A nanobody interface on Chaetoceros uracil phosphoribosyltransferase

The nanobody covers a surface of Chaetoceros uracil phosphoribosyltransferase where tyrosine-bearing strands meet loops and helices carrying leucines and charged residues. All structures and effects on binding described here are computed, and none has been tested by experiment.

Target sequence: MVSEHPILSHKISILRSSSTEPQSFRTVLRELTFHLGYEATSKLTTKPTPLTVPMGLDHVEATGATLAEKVALIPILRSGLGMVDSMLELVPKAAVHHIGMYRRDMMPVQYYNRLPRKCEADVAYILDPLIATSNTVMSVIGILKKWGVEKIHVVAVIASEEGITNLASTHPDVKITVGTIDKELTKDGNIFPGVGDAGDRLFGTPLIEDEEELMHPSKRRKSSADYTATK

Starting nanobody: QVQLVESGGGLVQPGGSLRLSCAASRSIRGFVFMGWYRQAPGKERESVASHVVGLPPDYADSVKGRFTISRDNAKNTVYLQMNSLKPEDTAVYYCTTVNERTKRMSWGQGTQVTVSS

Backbone model:
Amino acid sequence: MVSEHPILSHKISILRSSSTEPQSFRTVLRELTFHLGYEATSKLTTKPTPLTVPMGLDHVEATGATLAEKVALIPILRSGLGMVDSMLELVPKAAVHHIGMYRRDMMPVQYYNRLPRKCEADVAYILDPLIATSNTVMSVIGILKKWGVEKIHVVAVIASEEGITNLASTHPDVKITVGTIDKELTKDGNIFPGVGDAGDRLFGTPLIEDEEELMHPSKRRKSSADYTATK
Amino acid sequence: QVQLVESGGGLVQPGGSLRLSCAASRSIRGFVFMGWYRQAPGKERESVASHVVGLPPDYADSVKGRFTISRDNAKNTVYLQMNSLKPEDTAVYYCTTVNERTKRMSWGQGTQVTVSS
């Protein structure tokens, strides 16, 4: 499902802008997640719950509604952390189970997983702001299916057209809620135009000259000082 | 690529303690995950302890209650306090992090821990 609310489009543009500082990025991501979370949880059900309502100096008994499902939130480290607080505002009793993933020889491997051995959740919401190729999310879906949760729902802010298509065809039983779709991936498998690195934007860890040089030493463009090093 | 250098290994009697240090070549503020793995001869490398910023540490069942991971961002250093050491803890211990942009682990060279009488 792709949301079409004009406020979402406005706030997504704030996330894209290079002028948005980490505090504002965190705030806007939280606001976007709150909206997308309402849409993603729309199929949850309720059961009656007794409550009391203030009435002058007394109270009256009434019947309210409470969520029927046991909800788990599954933030994918590290950028998924930016979505947790809004989802907890919607579903305060949700359990939070963080999953960290890395690549080993082209295979996804978890570096952090504290899922309890027994699954007591009825539905799990995977939280990842950006879905590029969807490989990470699909690996997490596999972990959750082995864990035994009955229903899985992915919540993202931006997905690539390729990533959403792959996810939907591979896991048609998984529900997907996204704020918008970007049509292209870079050659490195990142969403274009996207927001840059969501983790860096959230946590204030931008690429700096030393890190860029170490990551791309052979591709660094030569300065005038480097002419004597040219072959 | 961040360089990680472990230190503090050595020979220790069963029941003894060691504190391993892992110094990083640059700020670790951007590394959400830092961890310790170990590899005994003829065995696969296994996770020992994981530190994720803002989350409870995760430990292998075999070391829980005996080992404590901690992190000092100001010193760019991660520590592993190892208490009540057993001969089964004998291994090369590696410090590691995940590069969040590439999703690849970076490893130190390792430090030998030998628990023997």

Numbering is sequential along each chain and follows no antibody scheme. Initially, the binder's CDR1 lies against target R78, Y111 and E211, CDR2 covers target L77, H98, Y112 and R114, and CDR3 extends from target Y102 to D200 and L207. Each candidate is made from and compared with the current lead, the best design so far.

The first candidate changes E to K at position 100, and it is probably a far weaker binder than the starting design. In CDR3, E100 rests against target R78 and hydrogen bonds to target Y111. The lysine variant cannot be placed reliably, but a positive charge beside that arginine is a plausible cause.

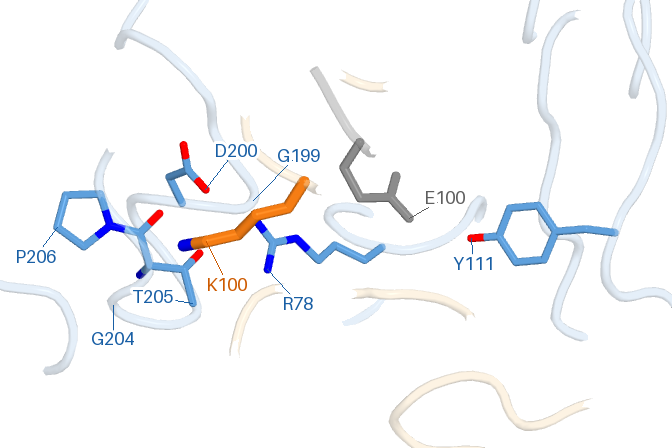
E to K at position 100, overlaid on the earlier pose, with the old side chain gray, the new one orange and target residues, including R78 and Y111, blue. Only one of the repeated predictions is pictured each time, with dashes for its possible hydrogen bonds; only those that persist from model to model count as bonds in the text.

Changing V to I at position 32 is predicted to make the nanobody bind far better. This CDR1 residue touches target R78 both before and after, so the extra carbon may simply fit more closely against the arginine's hydrocarbon stem. The candidate becomes the current lead.

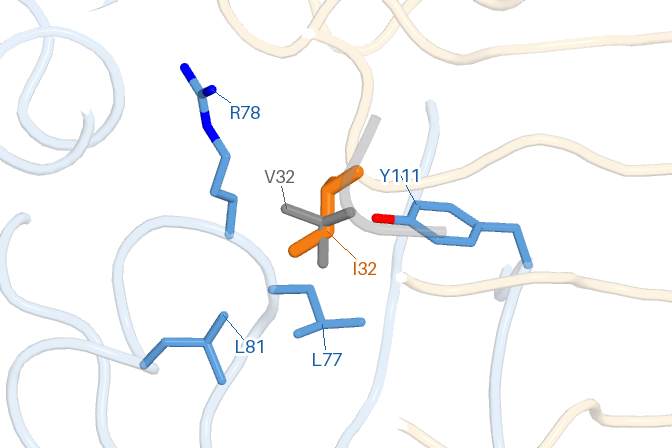
V to I at position 32, with target L77, R78, L81 and Y111.

With S to M at position 50, predicted affinity falls sharply. The CDR2 serine hydrogen bonds to the backbone of target Y111, whereas methionine lies against target Y112. Binder P57 also loses its backbone bond to target R114, and binder D58 its contact with target Y112, suggesting that the added bulk displaces the loop. Serine stays.

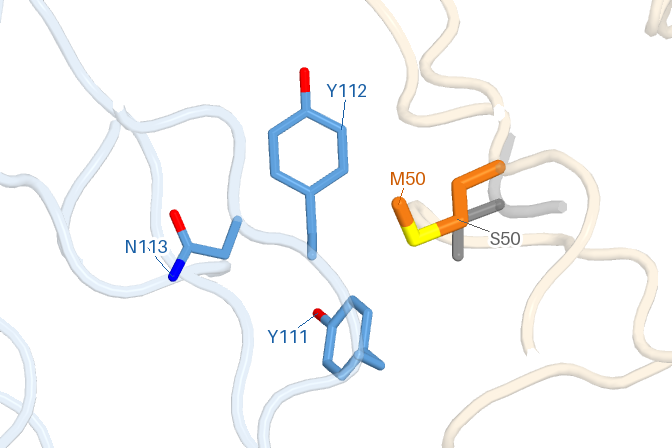
S to M at position 50, with target Y111, Y112 and N113.

There is reason to expect that F to D at position 33 makes binding much weaker. The CDR1 phenylalanine sits against target Y111, and the aspartate variant yields no dependable model of the complex. Burying a carboxylate against an aromatic ring is probably costly, and the change is dropped.

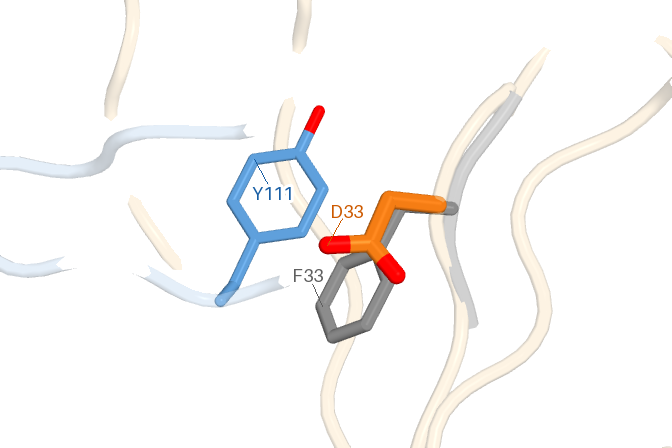
F to D at position 33, overlaid on the earlier pose, with target Y111.

The candidate with L to I at position 55 is predicted to perform worse than the current lead. In CDR2, leucine touches target L77, H98 and Y112, while isoleucine keeps only the latter two. The side chains are equal in size, so the position of the branch seems to matter. Leucine is retained.

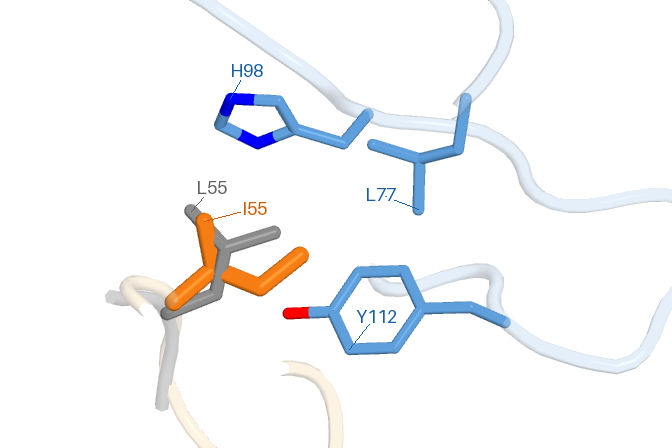
L to I at position 55, with target L77, H98 and Y112.

Combining L to V at position 55 with D to E at position 58 probably gives a much weaker binder. Valine reaches only target H98. Binder D58, also in CDR2, lies against target Y112 and R114 and bonds to the backbone of target N113; the longer glutamate keeps the packing but bonds to Y112 instead. Binder S50 and P57 lose their hydrogen bonds too, although S50 gains contact with target Y112. The damage cannot be assigned to either change here, and neither is kept.

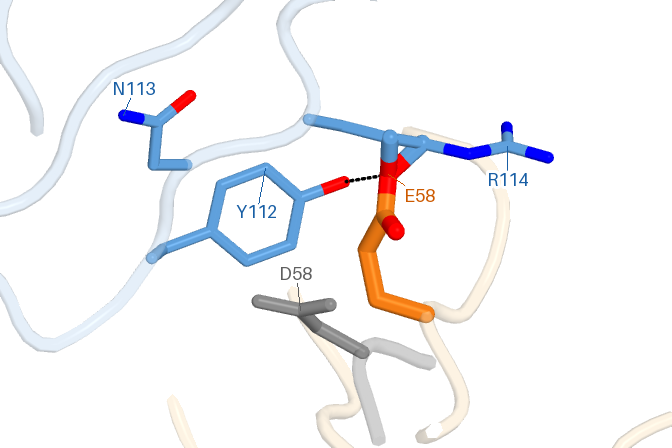
D to E at position 58, with target Y112, N113 and R114.

Together, G to S at position 30 and I to F at position 32 make the nanobody bind better in the models. Glycine only grazes target R78 and T205, and serine makes no lasting contact. Phenylalanine extends the packing at position 32 from target R78 alone to L77 and L81 as well. Covering these leucines is a plausible source of the gain, though the two CDR1 changes are not tested separately. Both enter the current lead.

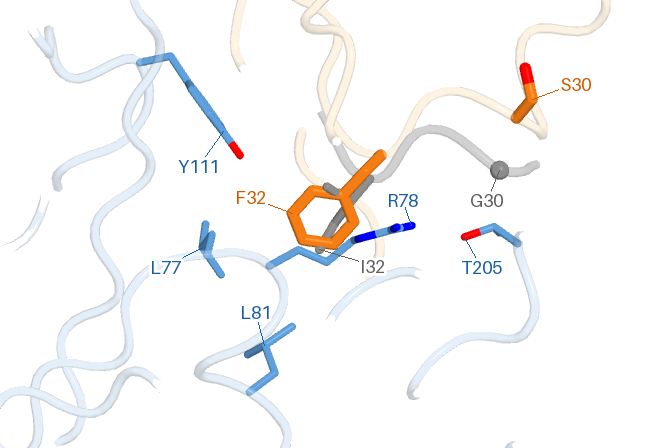
G to S at position 30 and I to F at position 32, with target L77, R78, L81 and T205.

After V to M at position 52 and R to N at position 101, computed affinity decreases greatly. In CDR2, V52 nestles among target L77, Y111 and Y112. In CDR3, R101 forms a salt bridge with target D200, bonds to the backbone of target T205 and P206, and leans on target L207. The variant has no trustworthy placement, so crowding by methionine and loss of the arginine's charge remain only possible explanations. The pair is discarded.

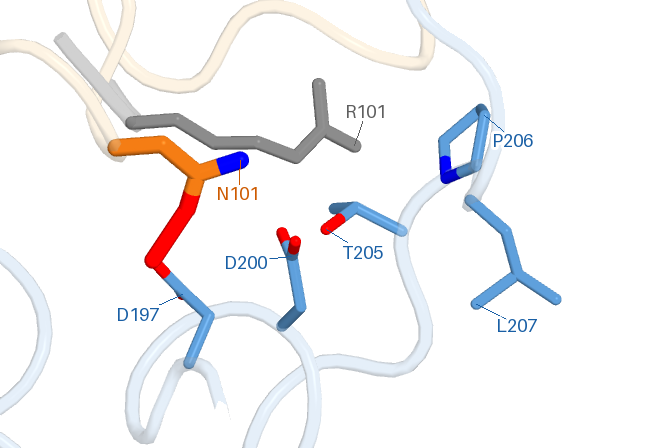
R to N at position 101, with target D200, T205, P206 and L207.

Changing K to D at position 103 is expected to weaken binding greatly. The CDR3 lysine hydrogen bonds to the backbone of target L77 and lies along target Y102 and R103. Aspartate keeps only the main-chain bond to target R103, and a salt bridge from binder D61 to target R117 also disappears. A short acid apparently cannot replace a long hydrogen bond donor, and lysine remains.

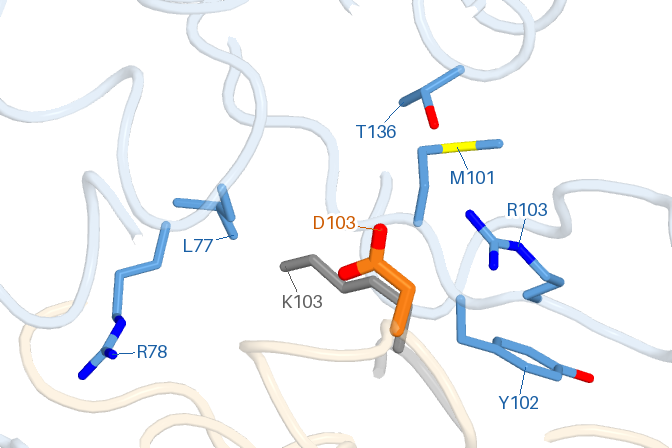
K to D at position 103, with target L77, Y102 and R103.

Tried again on the current lead, L to V at position 55 with D to E at position 58 performs far worse in the prediction. This time glutamate preserves the aspartate's contacts, including the bond to target N113, and binder R104 no longer sits near the like charge of target R103. Valine touches target H98 and Y112 but again misses L77, which may explain the loss. Neither change is adopted.

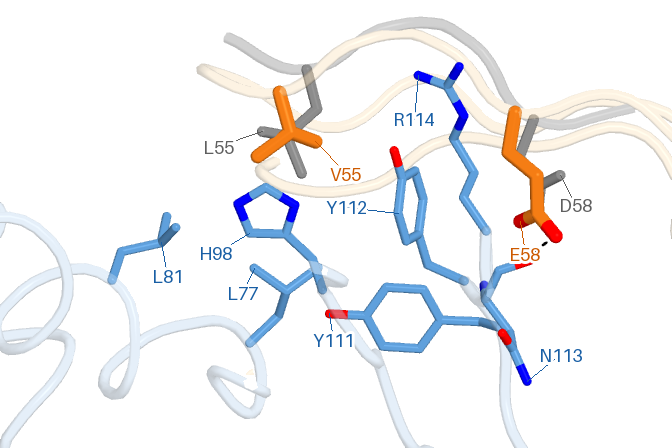
L to V at position 55 and D to E at position 58, with target L77, H98, Y112, N113 and R114.

The candidate with R to Y at position 101 is probably a far weaker binder than the current lead. Tyrosine rests on target D197, giving up the arginine's salt bridge, backbone bonds and contact with target L207. Binder K103 also loses its bond to target L77. Size without charge seems insufficient here, and the change is set aside.

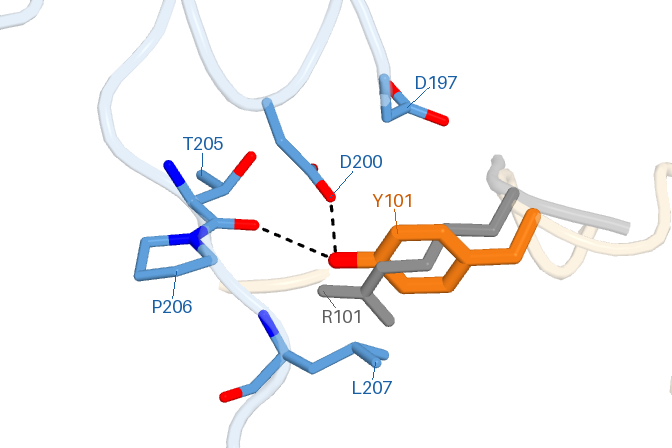
R to Y at position 101, with target D197, D200, T205 and L207.

Changing R to V at position 101 is predicted to make the nanobody bind far worse. Valine still touches target L207 but can make none of the polar contacts, and the bond from binder K103 to target L77 is again lost. Hydrophobic contact alone appears inadequate, so arginine stays.

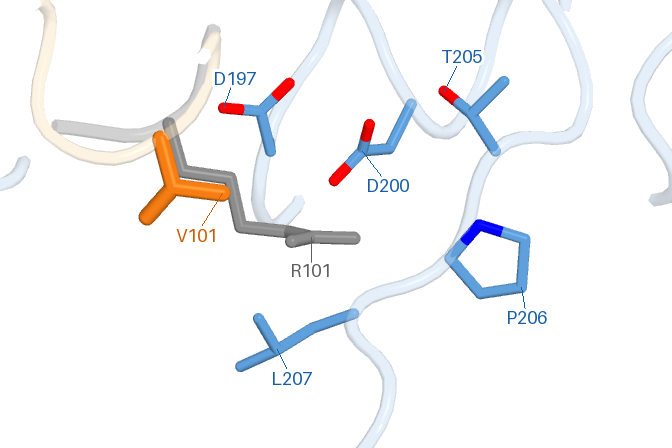
R to V at position 101, with target D200, T205, P206 and L207.

Following F to V at position 33, modelled affinity increases. Valine contacts target Y111 as phenylalanine does, so a ring appears unnecessary. Elsewhere, binder K103 stops packing against target R103, and binder R104 is no longer close to that same arginine. Reduced repulsion might help, but the contacts do not clearly explain the gain. This candidate becomes the current lead.

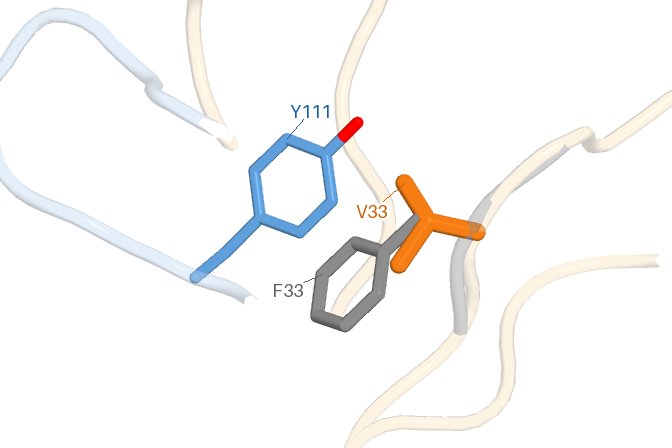
F to V at position 33, with target Y111.

There is reason to expect that D to N at position 58 weakens binding. Asparagine still lies against target Y112 and R114 but lacks the bond to the backbone of target N113. Removing a negative charge beside the target arginine may add to the cost. Aspartate is kept.

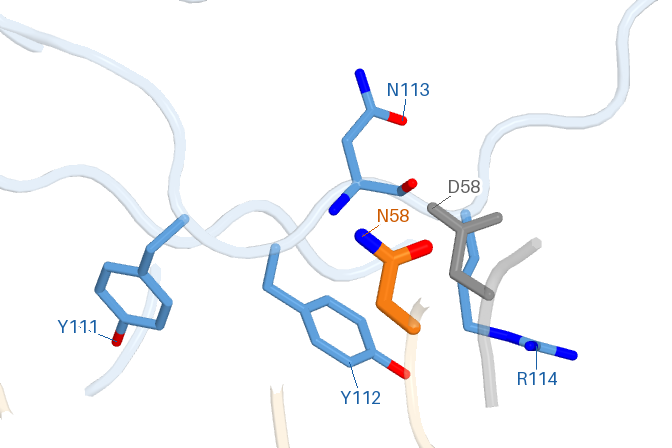
D to N at position 58, with target Y112, N113 and R114.

The form with R to S at position 101 and K to D at position 103 is predicted to perform far worse than the current lead. Binder R101 here pairs with both target D200 and E211, whereas serine offers only a hydrogen bond to D200. Aspartate again forfeits the bond to target L77, and binder V52 loses touch with target Y111. Both changes may contribute, and neither is carried forward.

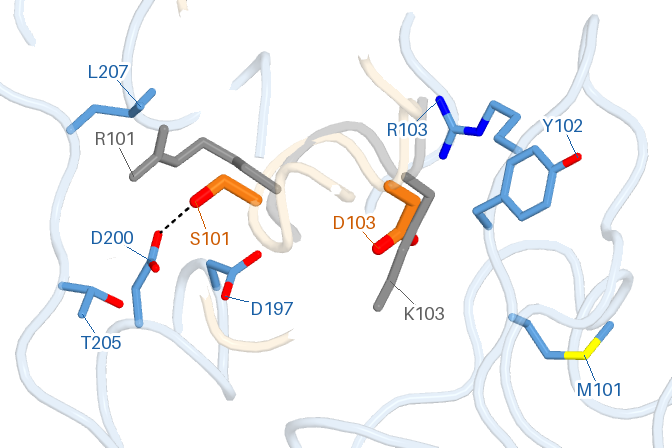
R to S at position 101 and K to D at position 103, with target R103, D200, T205 and L207.

On its own, L to V at position 55 probably yields a much weaker binder. The shorter side chain keeps target H98 and Y112 but loses L77, as every replacement tried here does. The change is rejected, and it could be enough to account for the poor results when paired with glutamate at position 58.

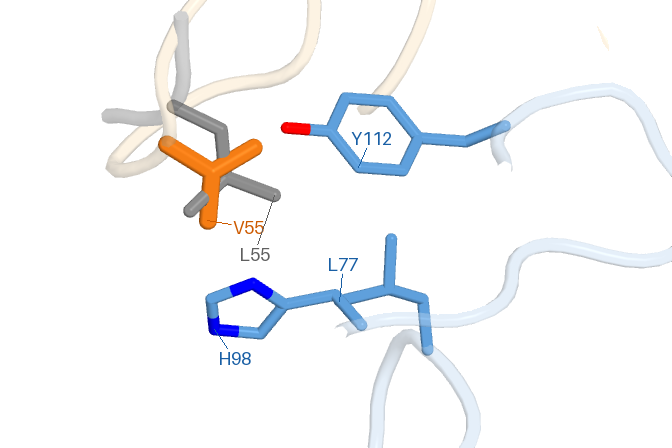
L to V at position 55, with target L77, H98 and Y112.

Changing F to L at position 32 and P to N at position 57 makes predicted binding far worse. Leucine holds target R78 but releases L77 and L81. Asparagine keeps the backbone bond to target R114, though it may leave CDR2 less rigid than proline does. Binder R26 also loses its salt bridge with target E211, and binder V52 its contact with target Y111. The two effects are not separated, and the current lead stands.

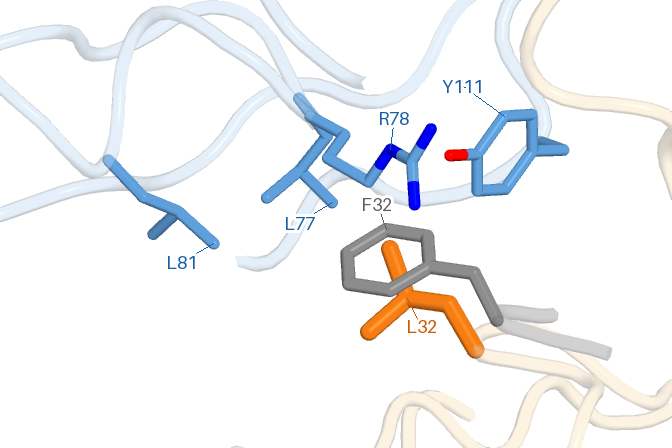
F to L at position 32, with target L77, R78, L81 and Y111.

The best design overall carries G to S at position 30, V to F at position 32 by way of isoleucine, and F to V at position 33. All lie in CDR1. Its interface is modelled with confidence, and it is predicted to bind far better than the starting nanobody.

Final sequence: QVQLVESGGGLVQPGGSLRLSCAASRSIRSFFVMGWYRQAPGKERESVASHVVGLPPDYADSVKGRFTISRDNAKNTVYLQMNSLKPEDTAVYYCTTVNERTKRMSWGQGTQVTVSS

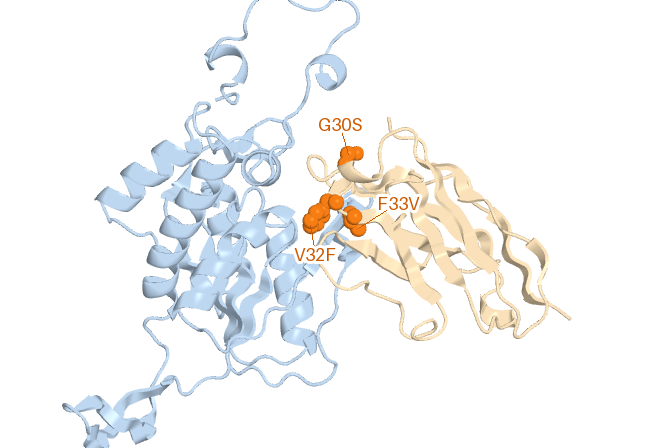
The final complex, with the target pale blue, the binder pale orange and the side chains that differ from the start as orange spheres.

The predictions favor a binder that closely covers the target's exposed leucines and tyrosines. In CDR1 this means a large hydrophobic residue at position 32, best seen as phenylalanine alongside S30, over target L77, R78 and L81, and a compact nonpolar residue at position 33 against target Y111. In CDR2 it means keeping V52 and a leucine at position 55 that reaches target L77, with a small serine at position 50 and aspartate at position 58 bonding to the target backbone.

In CDR3 the predictions favor glutamate at position 100 beside target R78, arginine at position 101 facing target D200 and E211, and lysine at position 103 reaching the backbone of target L77. They disfavor removing or reversing these charges, placing an acid at position 33, enlarging position 50 to methionine, and using a β-branched residue at position 55.